The target was the protein component of ribonuclease P from a Thiotrichaceae bacterium, part of the enzyme that trims the 5′ ends of precursor tRNAs. The site lay across exposed strands and the neighbouring helices and loops, a surface mixing hydrophobic side chains with lysine and arginine. The binder was a nanobody, numbered here sequentially along its chain. All structures and effects on binding described here were computed, and none was measured.

Target sequence: MSLLKEIYSREYRLTKPQEFQFVFQKARKIPSRDHTILVRENDLGYPRLGLIVSKKCSKLAVERNRFKRVVRERFRREKDRIGGYDVLVIARPGLAKKDNTRLDSALERLWTTLAT

Starting nanobody: QVQLQESGGGLVQAGGSLRLSCAVSGIPGGLYNLYWYRQAPGKQRELVAIILSDGIIGYADSAKGRFTISRDNTKNTVYLQMDNLKPEDTAVYYCNADDGIGDYWGQGTQVTVSS

Predicted complex (target, then binder):
């Protein structure tokens, strides 16, 4: 339990405005039907994940938290494959009704694109 | 039916300013993420500026410090104020919006900066 939380510790997270701005400055948009996904190479040798899920995307906190959980869990599993990328996953408005399988499937293309 | 209409492009001397507008219809104000892109001849389309539905704003390096994105939800319009323009800013500028249902593009507006 604690080892899994350590794998997704603060060093793997983008949470501050300056960190989002870093991604925006040279972002590449990864095609996705369900999300806006922006990526930028970093010099860290390991990936970081930022999530933007506003109340305008879903009024229900349970739906926003489920989205965050699905993305974070998949990132935790894939991070050793993808190297030094900062990844910003932005929930599109109206996302809240997507089931976990569809959310996870959209993320598979992201990880596959960044692998190598 | 969602439509995006850019305006405000034109010819301007280096050092000048322009304000681009993206008028959005078919989506309620504030319920979409909006992106300004540009594409110069023979180059790939590149991100310029972002304004998210929650108000988070971001800029590409080429725009930071010179361009300002803003949104007027009552007019359902997003603006790109471009100051201190340079010849390398010459491009077709596109607005792009997403609302969780679709990914929508305007027709583009030409910006030409003369040296």
């Amino acid at each position: 339990m604690s080892l899994l939380k350590e794998i997704y510790s603060r060093e793997y997270r983008l949470t501050k405005p300056q960190e989002f701005q870093f991604v925006f400055q040279k972002a590449r948009k990864i095609p996705s039907r369900d999300h806006t996904i922006l990526v930028r190479e970093n010099d860290l040798g390991y990936p970081r994940l930022g999530l933007i899920v506003s109340k305008k995307c879903s009024k229900l906190a349970v739906e926003r938290n489920r989205f965050k959980r699905v993305v974070r869990e998949r990132f935790r599993r894939e991070k050793d494959r993808i190297g030094g990328y900062d990844v910003l996953v932005i929930a599109r408005p109206g996302l809240a009704k997507k089931d976990n399988t569809r959310l996870d499937s959209a993320l598979e293309r992201l990880w596959t694109t960044l692998a190598t | 039916q969602v439509q995006l209409q850019e305006s405000g492009g034109g010819l301007v001397q280096a050092g000048g300013s322009l304000r681009l507008s993206c008028a959005v219809s078919g989506i309620p104000g504030g319920l979409y993420n909006l992106y300004w892109y540009r594409q110069a001849p023979g180059k790939q389309r590149e991100l310029v500026a972002i304004i998210l539905s929650d108000g988070i704003i971001g800029y590409a390096d080429s725009a930071k410090g010179r361009f300002t994105i803003s949104r007027d939800n009552t007019k359902n319009t997003v603006y790109l104020q471009m100051d201190n323009l340079k010849p390398e800013d010459t491009a077709v500028y596109y607005c792009n919006a997403d609302d969780g249902i679709g990914d929508y593009w305007g027709q583009g507006t030409q910006v030409t900066v003369s040296s």

In the starting model, Ile50, Leu52 and Ile56 of the binder's CDR2 covered a hydrophobic patch formed by target Phe24, Ile52 and Ile90. CDR3 made polar contacts with target Lys29, Thr36, Arg92 and Pro93, while CDR1 reached target Thr36 and Lys56. Each mutant was made from the best design so far and compared with it.

The first mutant combined Gly102Ala and Asp103Pro in CDR3, and its predicted binding deteriorated sharply. Both original residues had brushed target Arg92, and Asp103 also lay near target Lys29. The mutant could not be placed reliably on the target. Removing an acid beside basic residues while stiffening the loop may have been responsible, and the starting design stayed.

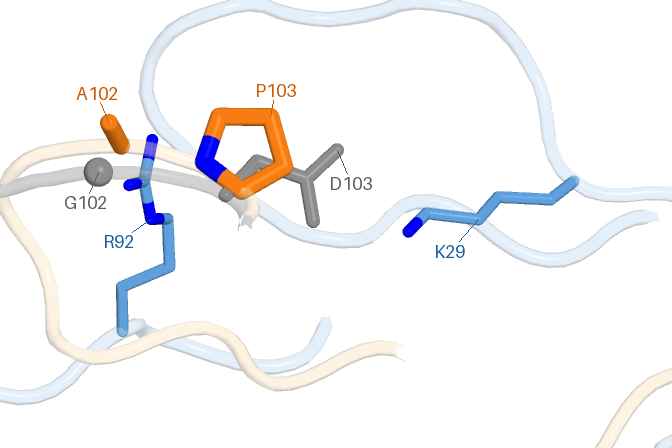
Gly102Ala and Asp103Pro beside target Lys29 and Arg92, with old side chains in gray, new ones in orange and target residues in blue. These views use one predicted model apiece and draw its polar contacts as dashes; some don't hold up in repeat predictions, and the text doesn't count them.

Asn96Tyr with Gly100Ile, also in CDR3, brought a large predicted loss of affinity. Asn96 had hydrogen-bonded to target Lys29, and the backbone of Gly100 to that of target Pro93. Both substitutions added bulk, but with no trustworthy model of the complex, neither could be singled out.

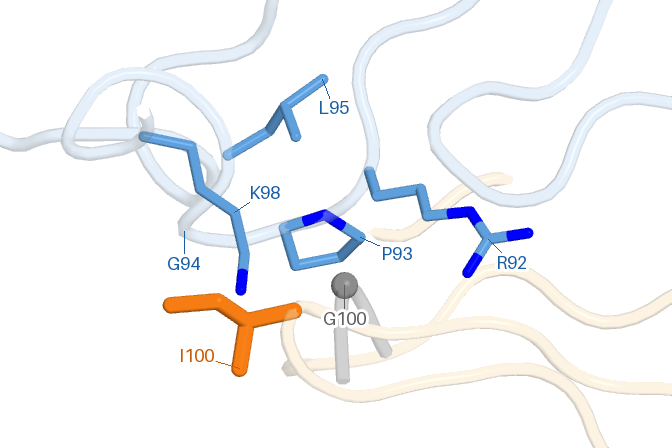
Gly100Ile beside the target stretch from Arg92 to Leu95, and Lys98.

Pairing Asn33Lys in CDR1 with Gly102Glu in CDR3 was expected to weaken binding greatly. Asn33 had sat lightly against target Thr36 and the stretch from Ile90 to Pro93, and Gly102 against Arg92. No dependable binding mode emerged. A long, positive lysine may have fitted poorly so near the target's arginine, although the loss of glycine at 102, shared with the first mutant, could also have mattered.

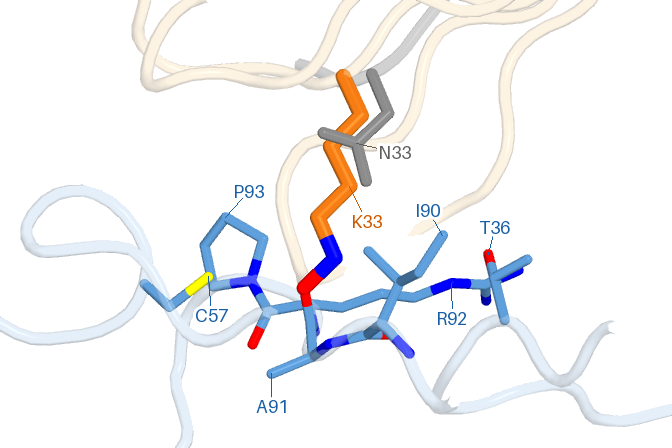
Asn33Lys among target Thr36, Ile90, Ala91, Arg92 and Pro93.

Leu31Asp in CDR1 and Ile57Thr in CDR2 left predicted affinity higher. Leu31 had rested on target Lys56, whereas Asp31 only grazed Lys56 and Pro93, and binder Ser53 also lost its hold on that lysine. Ile57 had been in slight contact with target Gln21 and Phe24, and Thr57 now hydrogen-bonded to Gln21 through its backbone. That bond may have helped, as may an acid near a basic surface, though Asp31 formed no salt bridge. Both substitutions were carried forward.

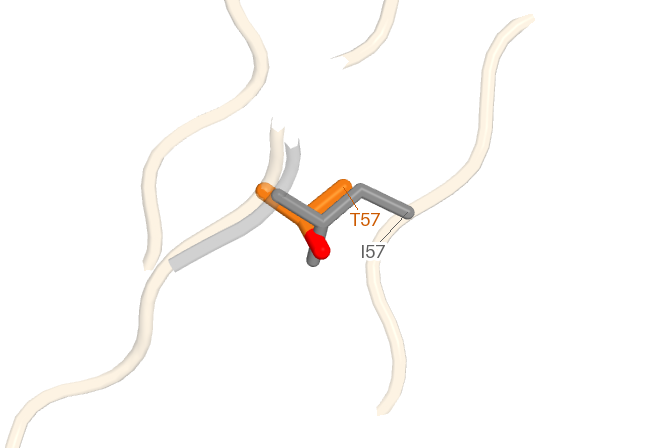
Ile57Thr, with no target residue close enough to be drawn.

After Tyr32Leu and Tyr35Leu in CDR1, modelled binding deteriorated severely. Tyr35 had both lain against target Thr36 and hydrogen-bonded to it, but Leu35 made only glancing contact with target Lys29. Position 32 lost its light touch on target Pro93, and binder Gly100 lost its backbone bond to the same proline. The aromatic rings may have supported the shape of the binding face, which branched leucines would do less well. The pair was discarded.

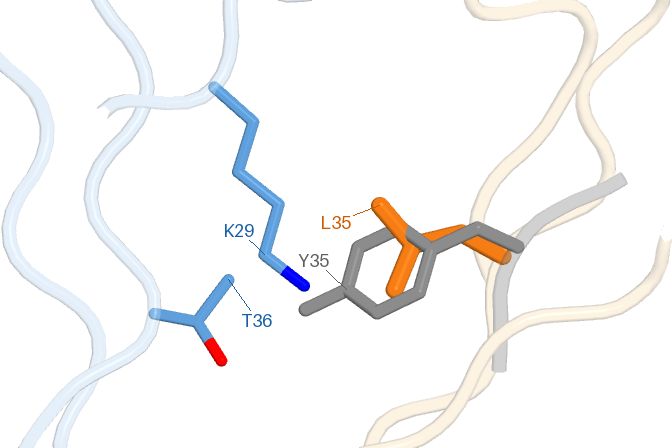
Tyr35Leu near target Lys29 and Thr36.

The CDR3 pair Asp98Tyr and Asp103Glu gave a heavy loss in predicted affinity. In the best design so far, binder Asp98 formed salt bridges with target Lys29 and Arg92 and a hydrogen bond with Thr36, while Asp103 also paired with Lys29. The mutant had no reliable bound structure. Since glutamate preserved the charge at 103, the bulky, neutral tyrosine at 98 was the likelier cause.

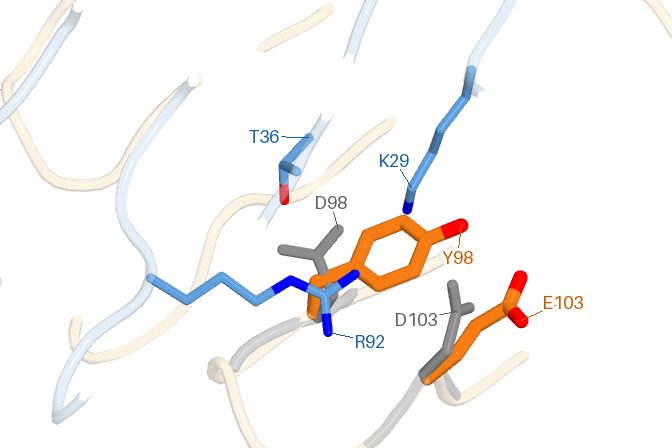
Asp98Tyr and Asp103Glu laid onto the earlier design's pose, with target Lys29, Thr36 and Arg92.

Asp98Pro together with Gly100Ser was predicted to weaken binding markedly, and again the complex could not be modelled with confidence. Proline offered no counterpart to the aspartate's charged contacts with target Lys29 and Arg92. Either substitution could also have reshaped the loop that held Gly100 against target Pro93.

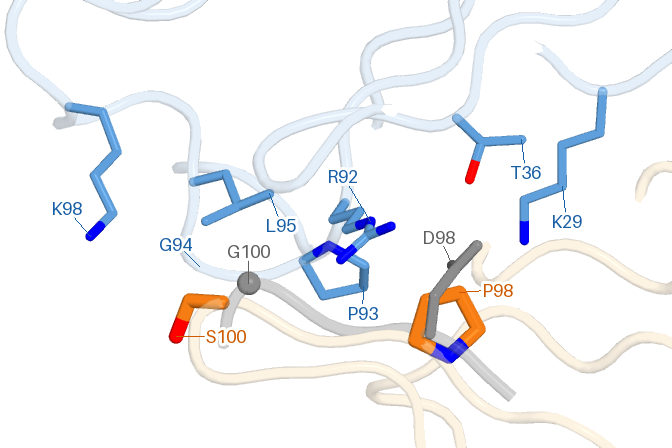
Asp98Pro and Gly100Ser with target Lys29, Thr36, Arg92 and Pro93.

Gly29Ala in CDR1 and Gly100Tyr in CDR3 seemed to leave computed affinity where it was. Binder position 29 had no lasting contact before or after. Tyr100 exchanged the backbone bond to target Pro93 for one to target Asp34, and spread across target Asp34, His35, Thr36, Arg92 and Pro93. Binder Asn33 gained a hydrogen bond to Thr36, but Tyr35 let go of that threonine and binder Leu52 came off target Ile52. Position 100 could thus accept a large residue, with gains and losses apparently cancelling. Neither substitution was kept.

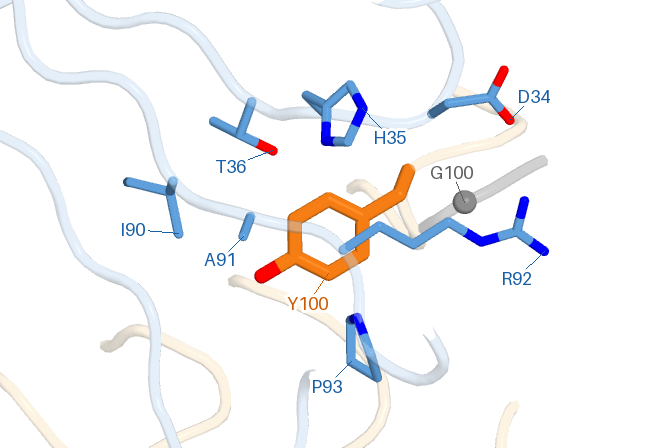
Gly100Tyr, with the old binder laid onto the new pose, among target Asp34, His35, Thr36, Arg92 and Pro93.

With Gly30Tyr in CDR1 and Asp98Ser in CDR3, predicted binding deteriorated drastically. Gly30 had only skimmed target Lys56, and no credible placement of the mutant was found. Serine is small, so bulk at 98 was an unlikely explanation. The missing charge between target Lys29 and Arg92 was a plausible one, although the new tyrosine could have contributed.

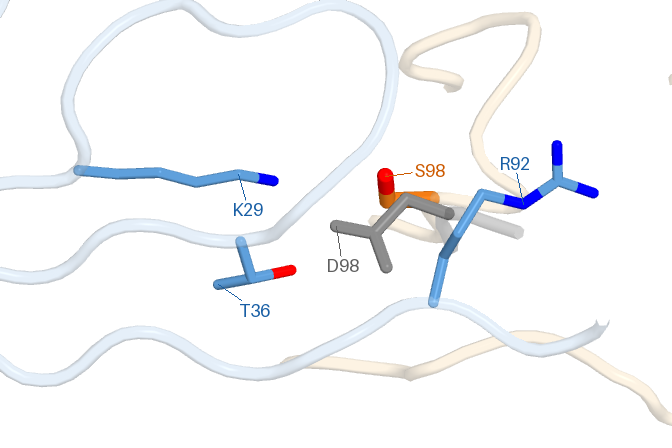
Asp98Ser facing target Lys29, Thr36 and Arg92.

Asp54Gly in CDR2 with Ile101Ser in CDR3 produced a predicted gain in affinity. Binder Asp54 had pressed on target Ser54, while the glycine lay only loosely against target Ser54 and Lys56. Its neighbour, binder Ser53, now settled onto target Lys56 and Pro93, perhaps because glycine let the loop turn more freely. Position 101 had no steady target contact in either form, so contacts did not explain any part it played. This mutant became the best design so far.

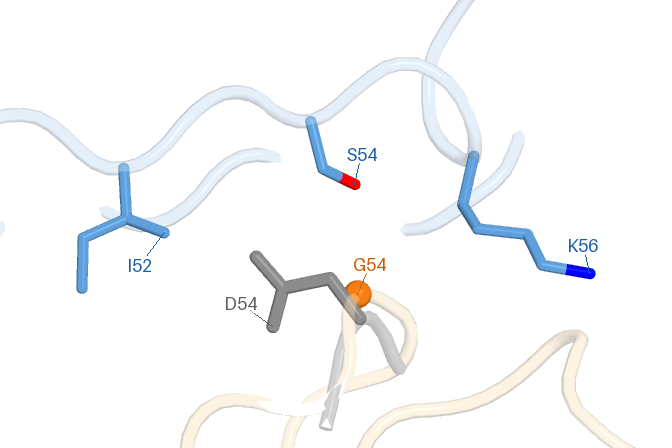
Asp54Gly near target Ile52, Ser54 and Lys56.

Asp31Val and Thr57Tyr, in CDR1 and CDR2, were expected to weaken binding. Val31 retained a faint contact with target Pro93 but none with Lys56, and binder Ser53 slipped off Pro93. Tyr57 kept the backbone bond to target Gln21, so that bond neither required threonine nor sufficed to preserve the predicted affinity. Losing the acid near Lys56 may have mattered, and Asp31 and Thr57 were retained.

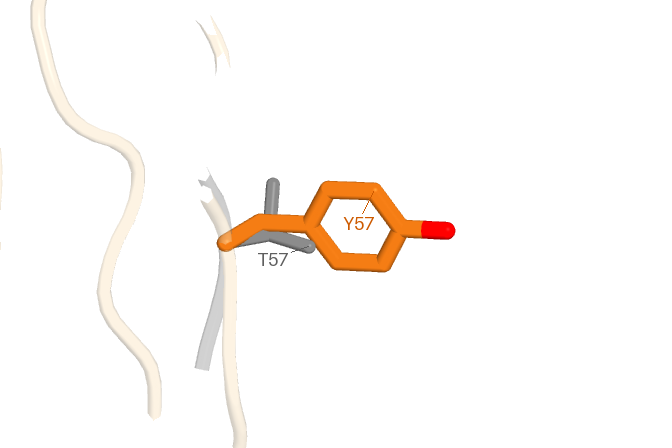
Thr57Tyr, with no target residue near enough to appear.

Tyr59Phe in CDR2 and Asn96Thr in CDR3 left modelled affinity about where it was. Phe59 grazed target Gln21, Phe24 and Gln25 just as the tyrosine had. Thr96 gave up the hydrogen bond to target Lys29, which suggested that this bond was dispensable and that its loss alone did not explain the earlier Asn96Tyr mutant. The best design so far was unchanged.

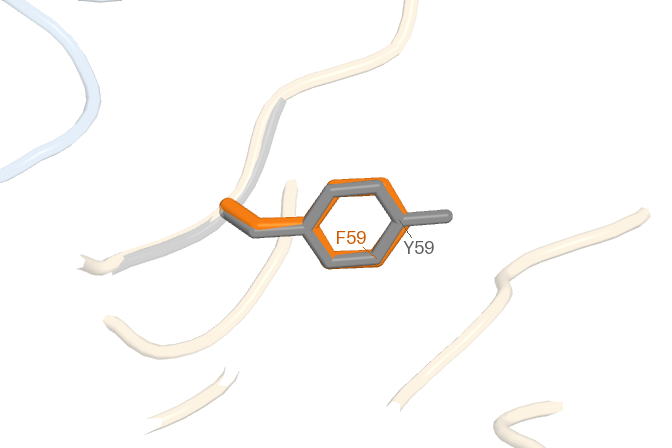
Tyr59Phe, with no target residue within drawing range.

Following Asp98Asn and Gly100Ala in CDR3, predicted binding deteriorated. Asn98 kept the hydrogen bond to target Thr36 but lost the salt bridges to Lys29 and Arg92. Ala100 preserved the backbone bond to target Pro93 and traded one to target Lys98 for one to Arg92. Elsewhere in the binder, Asn33 gained a bond to the backbone of target Ala91, Ser53 left Pro93, and Asp103 lost a salt bridge it had been making with Arg92. Asparagine has nearly the shape of aspartate without its charge, so this was the clearest hint that charge mattered at 98, though the substitution was not tested alone.

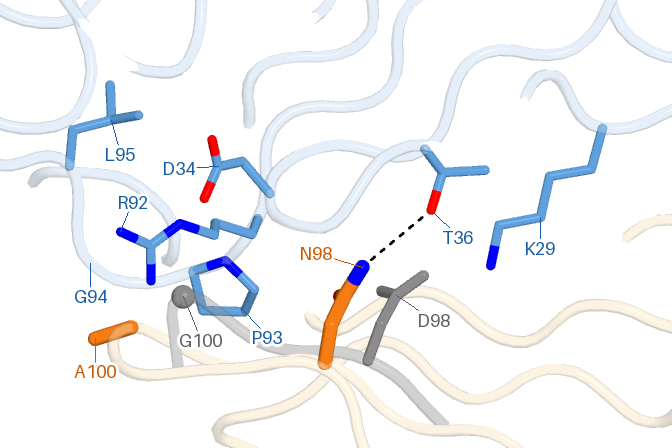
Asp98Asn and Gly100Ala with target Lys29, Asp34, Thr36, Arg92 and Pro93.

Tyr59Lys in CDR2 with Asp99Glu in CDR3 gave roughly equal predicted affinity. Lys59 made the same marginal contacts with target Gln21, Phe24 and Gln25, marking 59 as a tolerant position. The longer Glu99 leaned on target Pro93, which Asp99 had scarcely reached. Binder Gly100 and Ser101 gained hydrogen bonds to target Arg92 and Asp34, respectively, while Asp103 lost its salt bridge to Arg92. The exchange apparently balanced out and was not adopted.

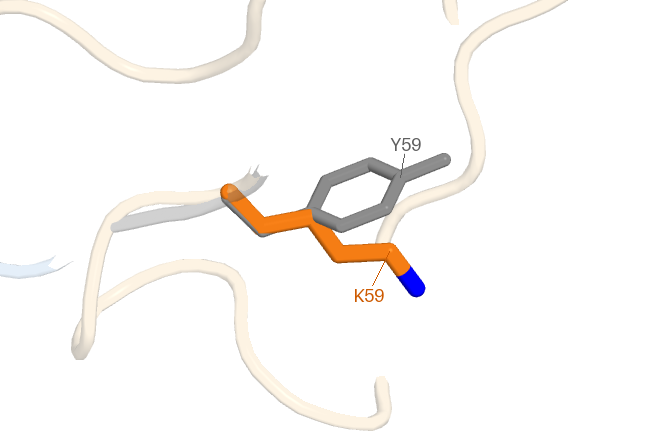
Tyr59Lys, with no target residue close enough to be shown.

Tyr35Phe in CDR1 and Ser53Thr in CDR2 were predicted to strengthen binding. Phe35 lacked the hydroxyl for bonding to target Thr36, but its ring lay against both Thr36 and Lys29, and binder Asn33 now hydrogen-bonded to the threonine. Thr53 exchanged the serine's contacts with target Lys56 and Pro93 for a hydrogen bond to target Ser54. The predicted gain came despite losing the backbone bond from Gly100 to target Pro93 and the salt bridge from Asp103 to target Arg92. Set beside the leucine mutant, this suggested that the ring at 35 mattered more than the hydroxyl. Both substitutions were carried forward.

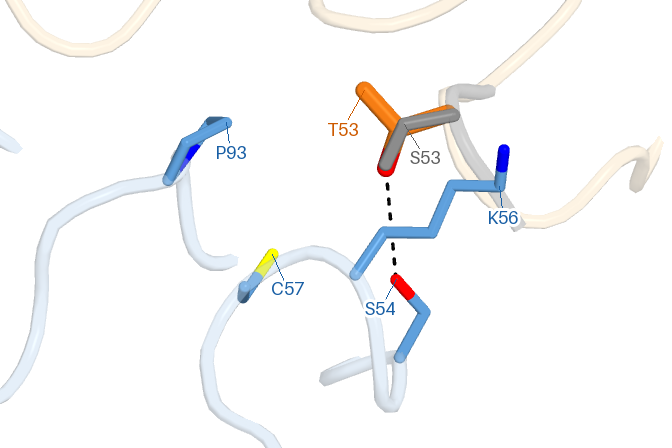
Ser53Thr beside target Ser54, Lys56, Cys57 and Pro93.

Ile50Val and Gly58Arg, both in CDR2, left predicted affinity far lower. Val50 still rested on target Phe24, Arg58 pressed on it where glycine had hardly touched, and binder Leu47 joined them. Binder Ile56, however, lost its packing against both target Phe24 and Ile52. The long arginine, the shorter valine or both may have rearranged the hydrophobic cluster, and the added contacts apparently could not compensate. The pair was dropped.

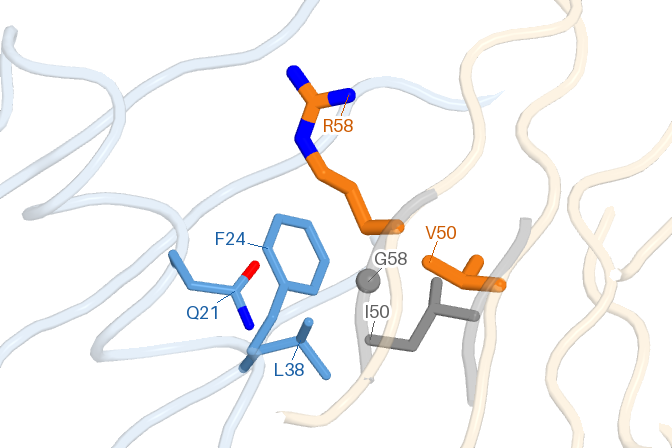
Ile50Val and Gly58Arg with target Gln21, Phe24 and Leu38.

The best design overall carried Leu31Asp, Tyr35Phe, Ser53Thr, Asp54Gly, Ile57Thr and Ile101Ser. It was predicted to bind far better than the starting nanobody, and its interface was modelled with confidence.

Final nanobody: QVQLQESGGGLVQAGGSLRLSCAVSGIPGGDYNLFWYRQAPGKQRELVAIILTGGITGYADSAKGRFTISRDNTKNTVYLQMDNLKPEDTAVYYCNADDGSGDYWGQGTQVTVSS

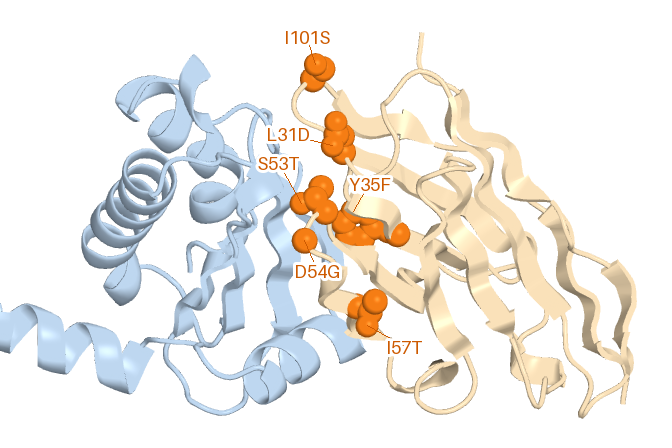
The whole final complex, with the target in pale blue, the binder in pale orange and the side chains that differ from the start as orange spheres.

For this target, the predictions favored a binder that paired a charged anchor with a hydrophobic one. Binder Asp98 bridged target Lys29 and Arg92 and bonded to Thr36, with Asp103 also engaging Lys29, and every mutant that replaced Asp98 fared worse. The aliphatic Ile50, Leu52 and Ile56 covered target Phe24, Ile52 and Ile90. Around these anchors, the favored binder had an aromatic ring at 35 against target Lys29 and Thr36, and small polar side chains at 33 and 53 bonding to target Thr36 and Ser54. Backbone bonds ran from Thr57 and framework Asp61 to target Gln21 and Gln25. Asp31, Gly54 and Ser101 accompanied predicted gains, while positions 59, 96, 99 and 100 tolerated some change.

Because substitutions came in pairs, individual credit remained an inference. With that limit, the predictions argued against neutralizing Asp98, stripping the aromatic rings from CDR1, replacing Gly102, putting lysine at 33, or disturbing the way Ile56 packed against the target's hydrophobic patch.